# Designing a nanobody against a DUF2541 family protein

The target was a DUF2541 family protein from Alphaproteobacteria. Its site comprised an exposed hydrophobic loop, the charged strands on either side, and a neighbouring loop.

Target sequence: MHLKRAAVLVGALGLAALAAQPSFARDRGPDHWEQLGCQKVGFLVDRDVIRVGRRDGKFSAIRLEVSGNTVFMNDLRVVYGNGAPDDIAVRSEIRDGGQTRALDLKGRGERVIDRIEMTYRAKPNFKGSAKVCVMGLT

Starting nanobody: QVQLQESGGGLVQAGGSLRLSCAASGSTFSIKEMGWYRQAPGKEREFVAAIDRDGSTLYADSVKGRFTISRDNAKNTVYLQMNSLKPEDTAVYYCAVINRLDDFKDYWGQGTQVTVSS

Predicted structure:
Amino acid sequence: MHLKRAAVLVGALGLAALAAQPSFARDRGPDHWEQLGCQKVGFLVDRDVIRVGRRDGKFSAIRLEVSGNTVFMNDLRVVYGNGAPDDIAVRSEIRDGGQTRALDLKGRGERVIDRIEMTYRAKPNFKGSAKVCVMGLT
Amino acid sequence: QVQLQESGGGLVQAGGSLRLSCAASGSTFSIKEMGWYRQAPGKEREFVAAIDRDGSTLYADSVKGRFTISRDNAKNTVYLQMNSLKPEDTAVYYCAVINRLDDFKDYWGQGTQVTVSS
Repeated sequence: MHLKRAAVLVGALGLAALAAQPSFARDRGPDHWEQLGCQKVGFLVDRDVIRVGRRDGKFSAIRLEVSGNTVFMNDLRVVYGNGAPDDIAVRSEIRDGGQTRALDLKGRGERVIDRIEMTYRAKPNFKGSAKVCVMGLT
Repeated sequence: QVQLQESGGGLVQAGGSLRLSCAASGSTFSIKEMGWYRQAPGKEREFVAAIDRDGSTLYADSVKGRFTISRDNAKNTVYLQMNSLKPEDTAVYYCAVINRLDDFKDYWGQGTQVTVSS
């Protein structure tokens, strides 16, 4: 039984009956991924920064999504709101249309991200530049 | 927001040299990487060379040692010096630019013909 949140359902203390709603483990909808930013990737190894900042909230993980061409990742670093760095291991090759697994951030729970630093290049072929988007899990 | 103008193509004998230029105009301060591609008749477009703002370069294996890419940041111009030209270098050469802004579109020139006779 679902009750409106304002329904003071709490008063159904100990009464199983009505359908009092047991306190379900919150039904987890799909994970919510927020785009933190995207960068173009050229053919030369380059270092790019996605500035996130405190206004975008807190995150428990990130994920990289690649389109346009294949990307070779040399380095992935998250800098947290307190300035602490986190060098995240990620597979070096991410194909066009591919993505990484969820990459957990350090610590318990969610963290504020100041910026994401990437060193990478795209495969030098006729497809041109790649796009890397960083997604944050809330 | 970036326009590209190529020049310097033409007809040259095998073993000869040409210098291509590509001038960028418009929103040029955000240009990340400039480069050259080429397309021979009946073939797919292929990468030739690229240069970033710091002057680092990358070349296709087929042109290493013969071609040199350079840029003049003050003029927003990229050059391709092509030496020891071979008939297989015959193609339309395209300038390309990668912009740093959230504009995820690559910019291409109109192309300039290079023909190397044997």

All structures here were modelled, and every statement about binding is a prediction from those models, not a measurement. Residues are numbered sequentially along each chain, not by an antibody scheme.

In the starting model, binder Glu33, Tyr37, Phe47 and Leu58 gathered around target Phe43 and Leu44. Binder Lys32 paired with target Asp46 and Asp48, and binder Asp106 with target Lys40. Each design was made by mutating the incumbent, the best nanobody so far, and was compared with it.

## 1. D52M/L58F

Predicted affinity fell with D52M/L58F. In the binder's CDR2, Asp52 had rested against target Leu44, and Leu58 against Phe43, Leu44 and Pro124. The mutant could not be placed reliably. Larger side chains may have crowded this hydrophobic patch, but neither mutation was tested alone.

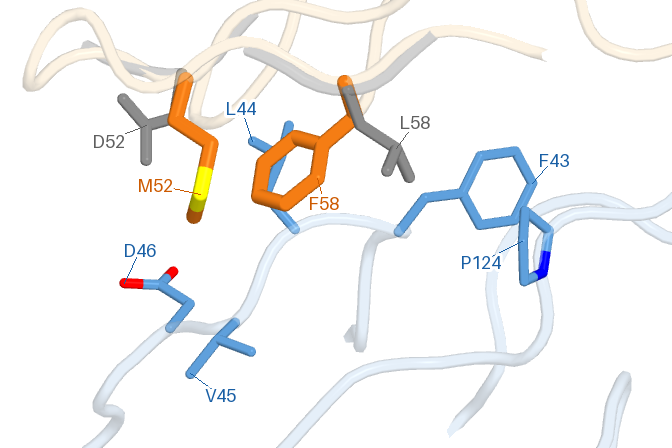
D52M/L58F laid onto the incumbent's pose near target Phe43, Leu44 and Pro124, with old side chains gray, new ones orange and target residues blue. Here and below, any dashes link polar atoms that lie close in one sampled model; the text goes by what most predictions agree on, which may be fewer bonds.

## 2. D103S/D106M

D103S/D106M weakened predicted binding. In CDR3, Asp103 had no consistent partner, whereas Asp106 had formed a salt bridge to target Lys40 and hydrogen bonds to the side chain and backbone of Ser129. No dependable pose emerged. Methionine cannot replace those polar interactions, which made D106M the likelier cause.

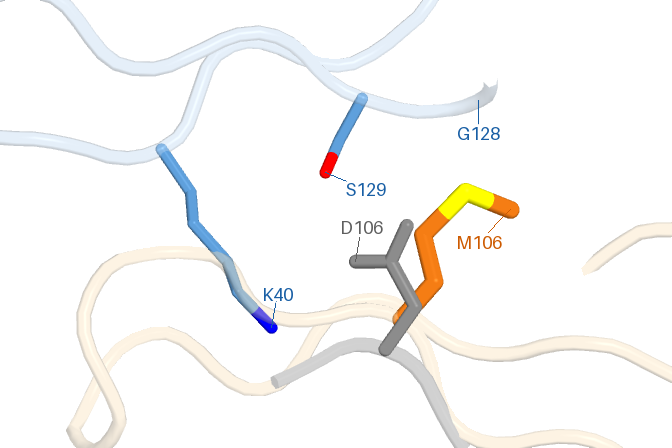
D106M overlaid on the incumbent's pose beside target Lys40, Gly128 and Ser129.

## 3. S56Y/T57D

Predicted affinity was essentially unchanged by S56Y/T57D. Both CDR2 positions only grazed target Leu44, before and after mutation. Neither the aromatic ring nor the negative charge appeared to find a useful partner, and the starting nanobody remained the incumbent.

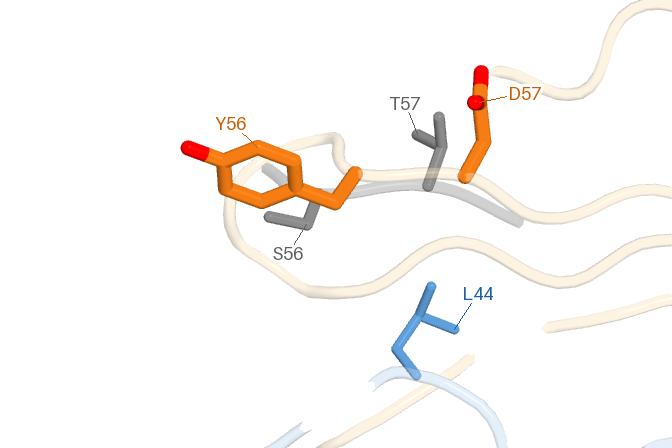
S56Y/T57D beside target Leu44.

## 4. E33R/F104L

The predicted effect of E33R/F104L was strongly negative. Glu33 in CDR1 had lain against target Gly42 and Leu44 and hydrogen-bonded to the backbone of Phe43 and Leu44. Phe104 in CDR3 had covered target Cys38, Gln39, Lys40 and Lys131.

The mutant's placement was uncertain. A carboxylate can accept hydrogen bonds from backbone amides and arginine's side chain cannot, so the charge reversal plausibly disrupted the hold on the loop. F104L may also have contributed.

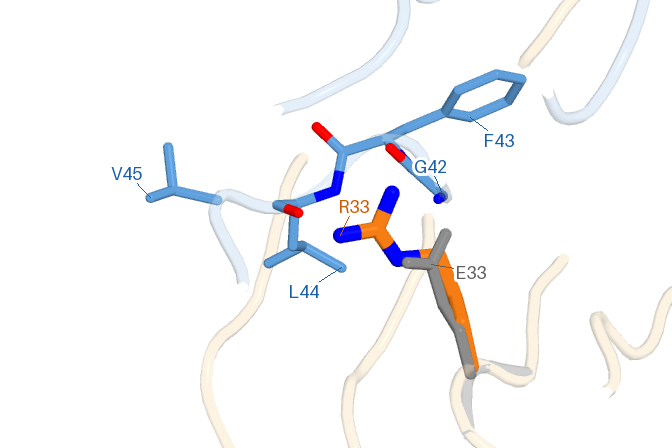
E33R superimposed on the incumbent's pose at target Gly42, Phe43 and Leu44.

## 5. L58H/I98R

With L58H/I98R, predicted affinity fell sharply. Binder Leu58 had touched target Phe43, Leu44 and Pro124, while Ile98 in CDR3 had leaned on target Lys40 and Ser129. Modelling gave no trustworthy complex. A polar histidine on the hydrophobic patch, a positive arginine near Lys40, or both could have been responsible.

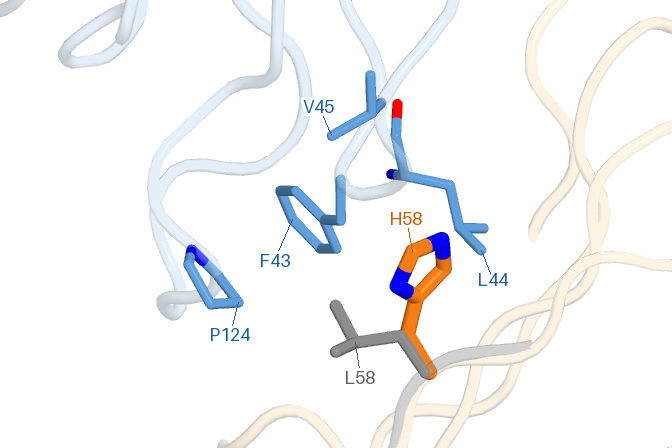
L58H laid onto the incumbent's pose near target Phe43, Leu44 and Pro124.

## 6. F104L/D106N

Predicted binding was much weaker for F104L/D106N. The mutations removed the binder's ring from the target surface around Gln39 and Lys131 and neutralized the partner of target Lys40. Asparagine can still hydrogen-bond but cannot form a salt bridge. This suggested, like design 2, that the charge at binder position 106 mattered, although the pose was unresolved and F104L's share unknown.

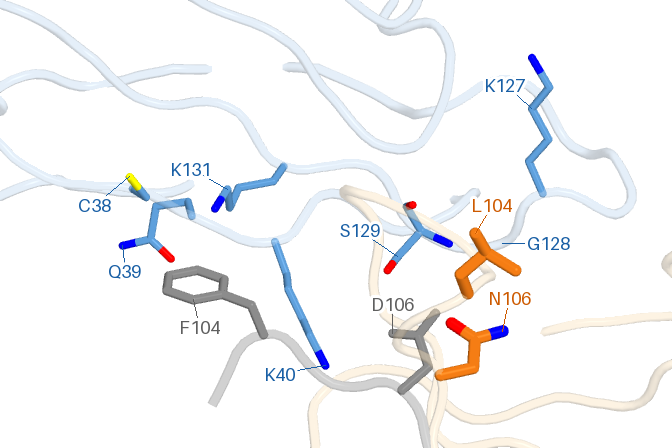
F104L/D106N overlaid on the incumbent's pose, with target Gln39, Lys40, Ser129 and Lys131.

## 7. K32W/D52Y

K32W/D52Y had a large negative predicted effect. Lys32 in CDR1 had made salt bridges to target Asp46 and Asp48 and a hydrogen bond to the Lys40 backbone, while binder Asp52 had contacted Leu44. The mutant found no convincing position. Tryptophan probably left the acidic pair without a countercharge, and either new ring may have been too bulky.

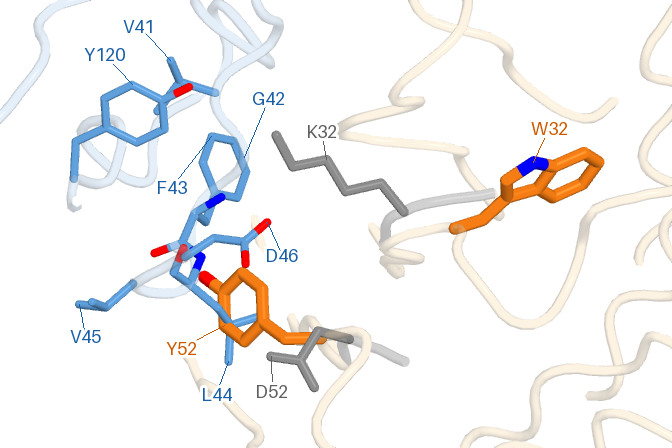
K32W/D52Y superimposed on the incumbent's pose near target Leu44, Asp46 and Tyr120.

## 8. D103W

D103W left predicted binding about the same. Binder Asp103 had made no lasting contact, and the tryptophan reached target Cys38. Nearby, binder Asp102 gained a backbone hydrogen bond to target Lys40, but Phe104 lost its packing against Lys40 and Lys131. The gains and losses may have cancelled, and the mutation was not kept.

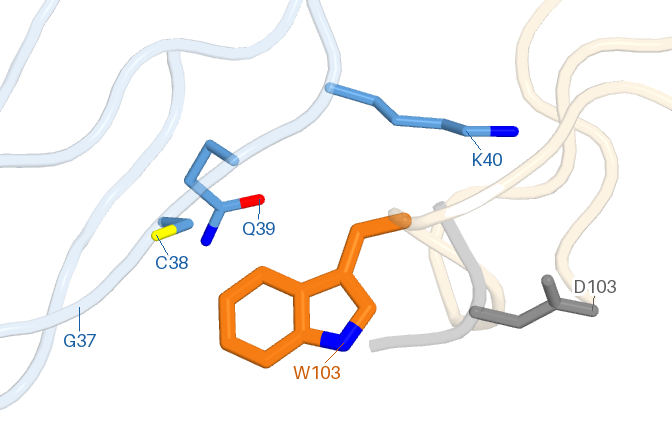
D103W beside target Cys38, Gln39 and Lys40.

## 9. I98Y/F104G

Predicted affinity rose with I98Y/F104G. Binder Tyr98 kept the isoleucine's contacts with target Lys40 and Ser129, extended to Val41 and Gly42, and hydrogen-bonded to the Gly42 backbone. Gly104 traded the phenylalanine's packing for a backbone hydrogen bond to target Lys40, and framework Phe47 gained contact with target Asn125.

Glycine may have let the CDR3 main chain settle against the strand, though the two mutations' contributions were not separated. This design became the incumbent.

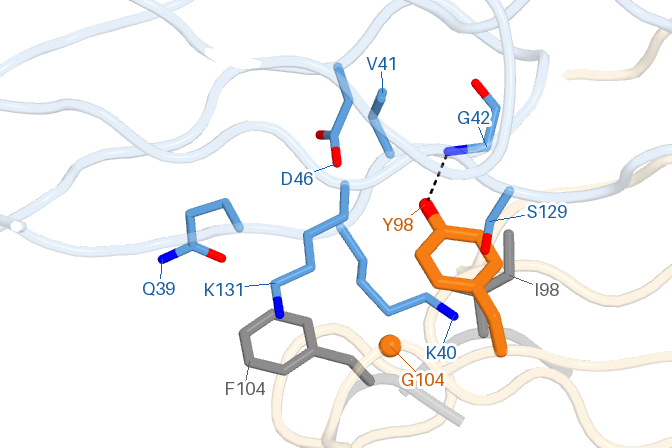
I98Y/F104G with target Lys40, Val41, Gly42 and Ser129.

## 10. I51M/D52S

The predicted effect of I51M/D52S was negative. Binder position 51 stayed at the fringe of target Leu44, while Ser52 packed against that leucine, which Asp52 had only brushed in the incumbent. Binder Phe47 lost its contact with target Asn125. These small shifts did not clearly explain the result, and the pair was dropped.

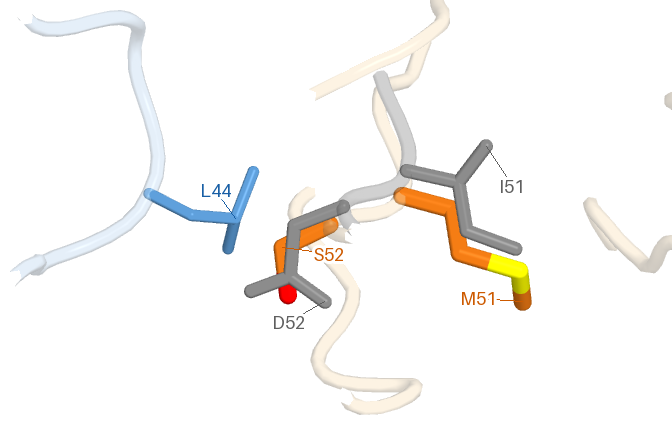
I51M/D52S next to target Leu44.

## 11. R100E/D102L

R100E/D102L gave weaker predicted binding. Binder Arg100 had formed a salt bridge with target Asp48, whereas Glu100 merely skimmed Lys40. Binder Leu102 replaced a marginal contact with packing against target Cys38, Gln39 and Lys131.

Elsewhere, binder Tyr37 and Asn99 gained hydrogen bonds, while Phe47, Leu58 and Tyr98 each lost some packing. Placing an acid near the target's aspartates may have outweighed the gains.

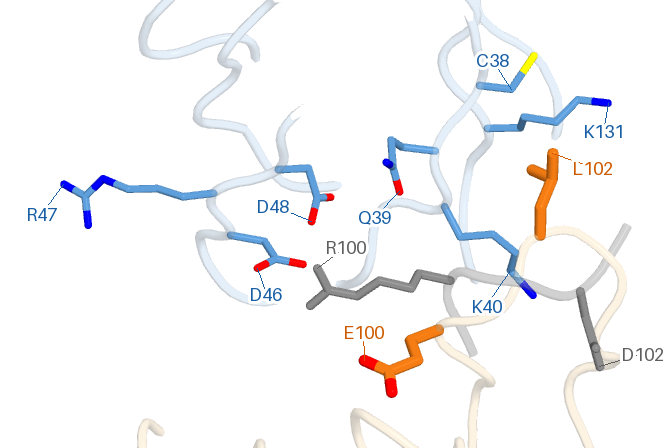
R100E/D102L among target Cys38, Gln39, Lys40, Asp48 and Lys131.

## 12. S56R

S56R strengthened predicted binding. Binder Ser56 had scarcely reached target Leu44, but arginine lay against it and hydrogen-bonded to the backbone of Val45. As the only mutation, it accounted for the gain, probably because its long side chain could cross the leucine and deliver a donor to the main chain. S56R joined I98Y/F104G in the incumbent.

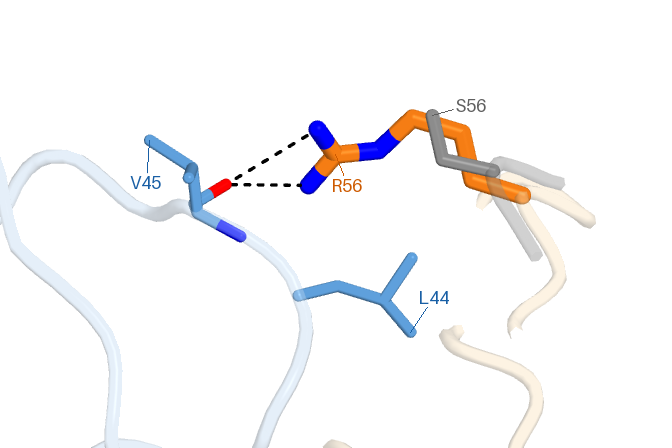
S56R with target Leu44 and Val45.

## 13. K32P/T57Q

Predicted affinity fell steeply with K32P/T57Q. Binder Lys32 had bridged target Asp46 and Asp48, while Thr57 had been peripheral to Leu44. No reliable complex was obtained. Proline removed the positive charge and may also have distorted CDR1. Together with design 7, this pointed to the lysine as an anchor.

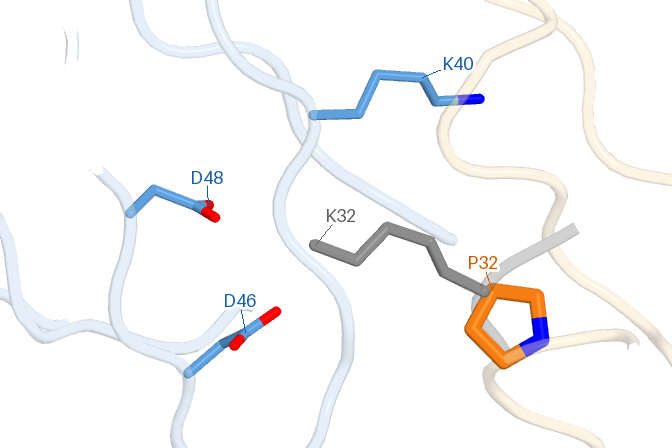
K32P near target Lys40, Asp46 and Asp48.

## 14. R56Y/R100K

For R56Y/R100K, the predicted effect was negative. Binder Tyr56 lost the arginine's hydrogen bond to target Val45 and hardly met Leu44. Binder Arg100 had only grazed target Gln39 in this incumbent, and Lys100 gained salt bridges to Asp46 and Asp48 plus a hydrogen bond to the Lys40 backbone. These additions apparently did not make up for losing Arg56, perhaps because binder Lys32 already served the same aspartates.

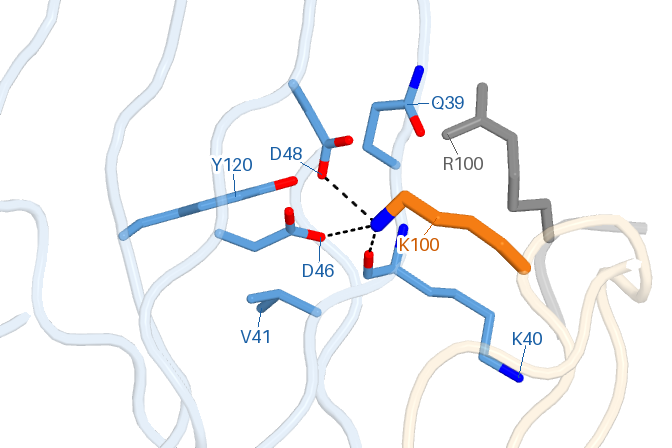
R100K beside target Lys40, Asp46 and Asp48.

## 15. A50L/R56Q

Predicted binding became far weaker with A50L/R56Q. Binder Gln56 preserved the contacts with target Leu44 and the Val45 backbone, and Leu50 pressed on Phe43 and Leu44, which alanine had hardly reached. Binder Tyr37 and Asn99 also gained hydrogen bonds.

However, framework Tyr37 and Phe47 both lost their packing against target Phe43, and binder Lys32 lost its salt bridge to Asp48. Leucine may have displaced Phe43 from its aromatic cradle, although losing the arginine's charge could also have mattered.

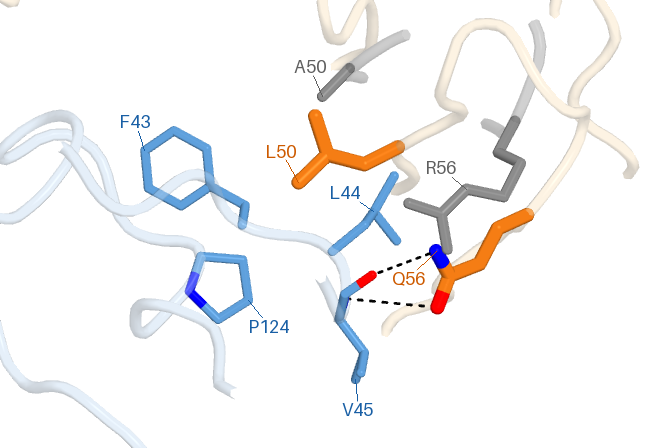
A50L/R56Q with target Phe43, Leu44, Val45 and Pro124.

## 16. D52S/Y98I

D52S/Y98I had a positive predicted effect. Binder Ser52 drew back from target Leu44. The restored Ile98 gave up the tyrosine's contacts, including the hydrogen bond to target Gly42, and now met Phe43. Binder Asn99 settled against target Val41 and Gly42, and Tyr37 hydrogen-bonded to the Asn125 backbone. Binder Arg45 and Phe47 lost contact with target Phe126 and Asn125, respectively.

D52S had been part of a loss in design 10, and I98Y part of a gain in design 9, so their value may have depended on the accompanying residues. This design became the incumbent.

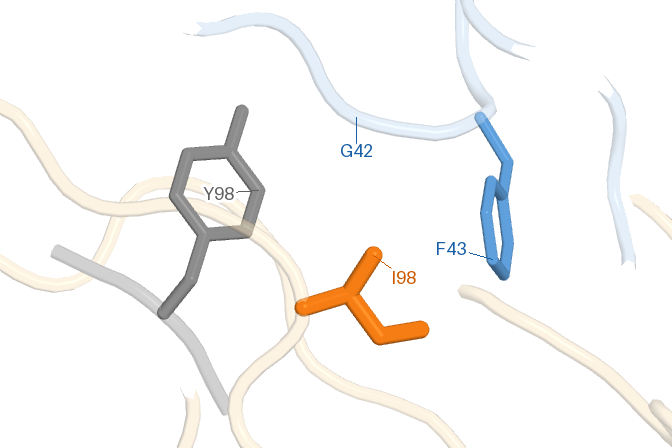
Y98I near target Gly42 and Phe43, with the previous binder laid onto the new pose.

## 17. N99Q/G104D

With N99Q/G104D, predicted affinity fell. Binder Gln99 lost the asparagine's packing against target Val41 and Gly42. Asp104 formed a salt bridge to target Lys131 but gave up the glycine's backbone hydrogen bond to Lys40, which binder Asp103 now made instead. CDR3 seemed to have shifted along the strand at a cost the new ion pair did not repay, and the incumbent stood.

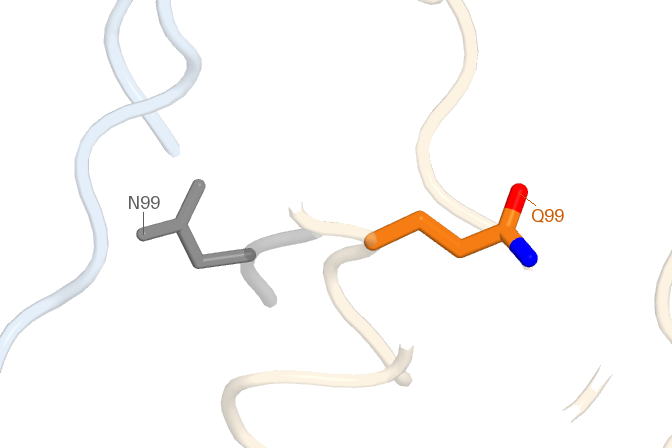
N99Q with the previous binder laid onto the new pose and no target residue near enough to draw.

## The resulting nanobody

Design 16 was the best overall. It differed from the start by D52S/S56R/F104G, position 98 having returned to isoleucine. Its predicted binding was much stronger than the starting nanobody's, and its interface was modelled with confidence.

Final sequence: QVQLQESGGGLVQAGGSLRLSCAASGSTFSIKEMGWYRQAPGKEREFVAAISRDGRTLYADSVKGRFTISRDNAKNTVYLQMNSLKPEDTAVYYCAVINRLDDGKDYWGQGTQVTVSS

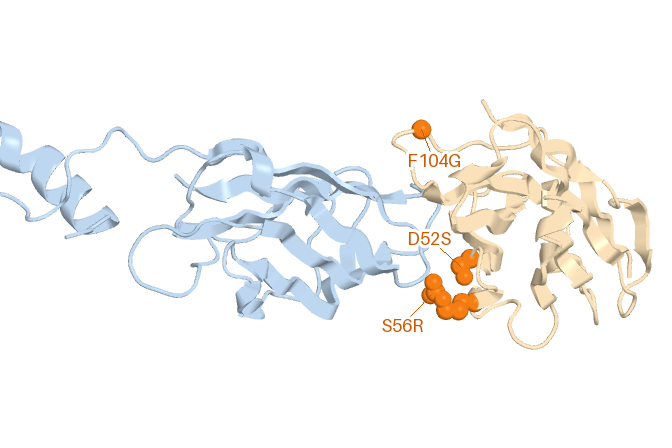
The whole final complex, with the target pale blue, the binder pale orange and side chains that differ from the start as orange spheres.

## What the target wanted from a binder

The predictions favored a hydrophobic cradle for target Phe43, built from binder Tyr37, Phe47, Leu58 and Ile98, with Glu33 holding the loop's backbone. On either side they favored complementary charges: binder Lys32 against target Asp46 and Asp48, and Asp106 against Lys40. Support for these roles came from modelled contacts and paired mutations, so individual contributions remained inferences.

The clearest single preference was for arginine at binder position 56, reaching the target's Val45 backbone. The best model also had a small serine at 52, Asn99 against target Val41 and Gly42, and Gly104 bonding through its backbone to target Lys40.

The predictions argued against removing or reversing the binder's charges at 32, 33 and 106, adding bulk at 50, 52 or 58, and putting arginine at 98 or an acid at 100. Extra contacts were not enough by themselves, since several designs gained packing or salt bridges while their predicted affinity fell.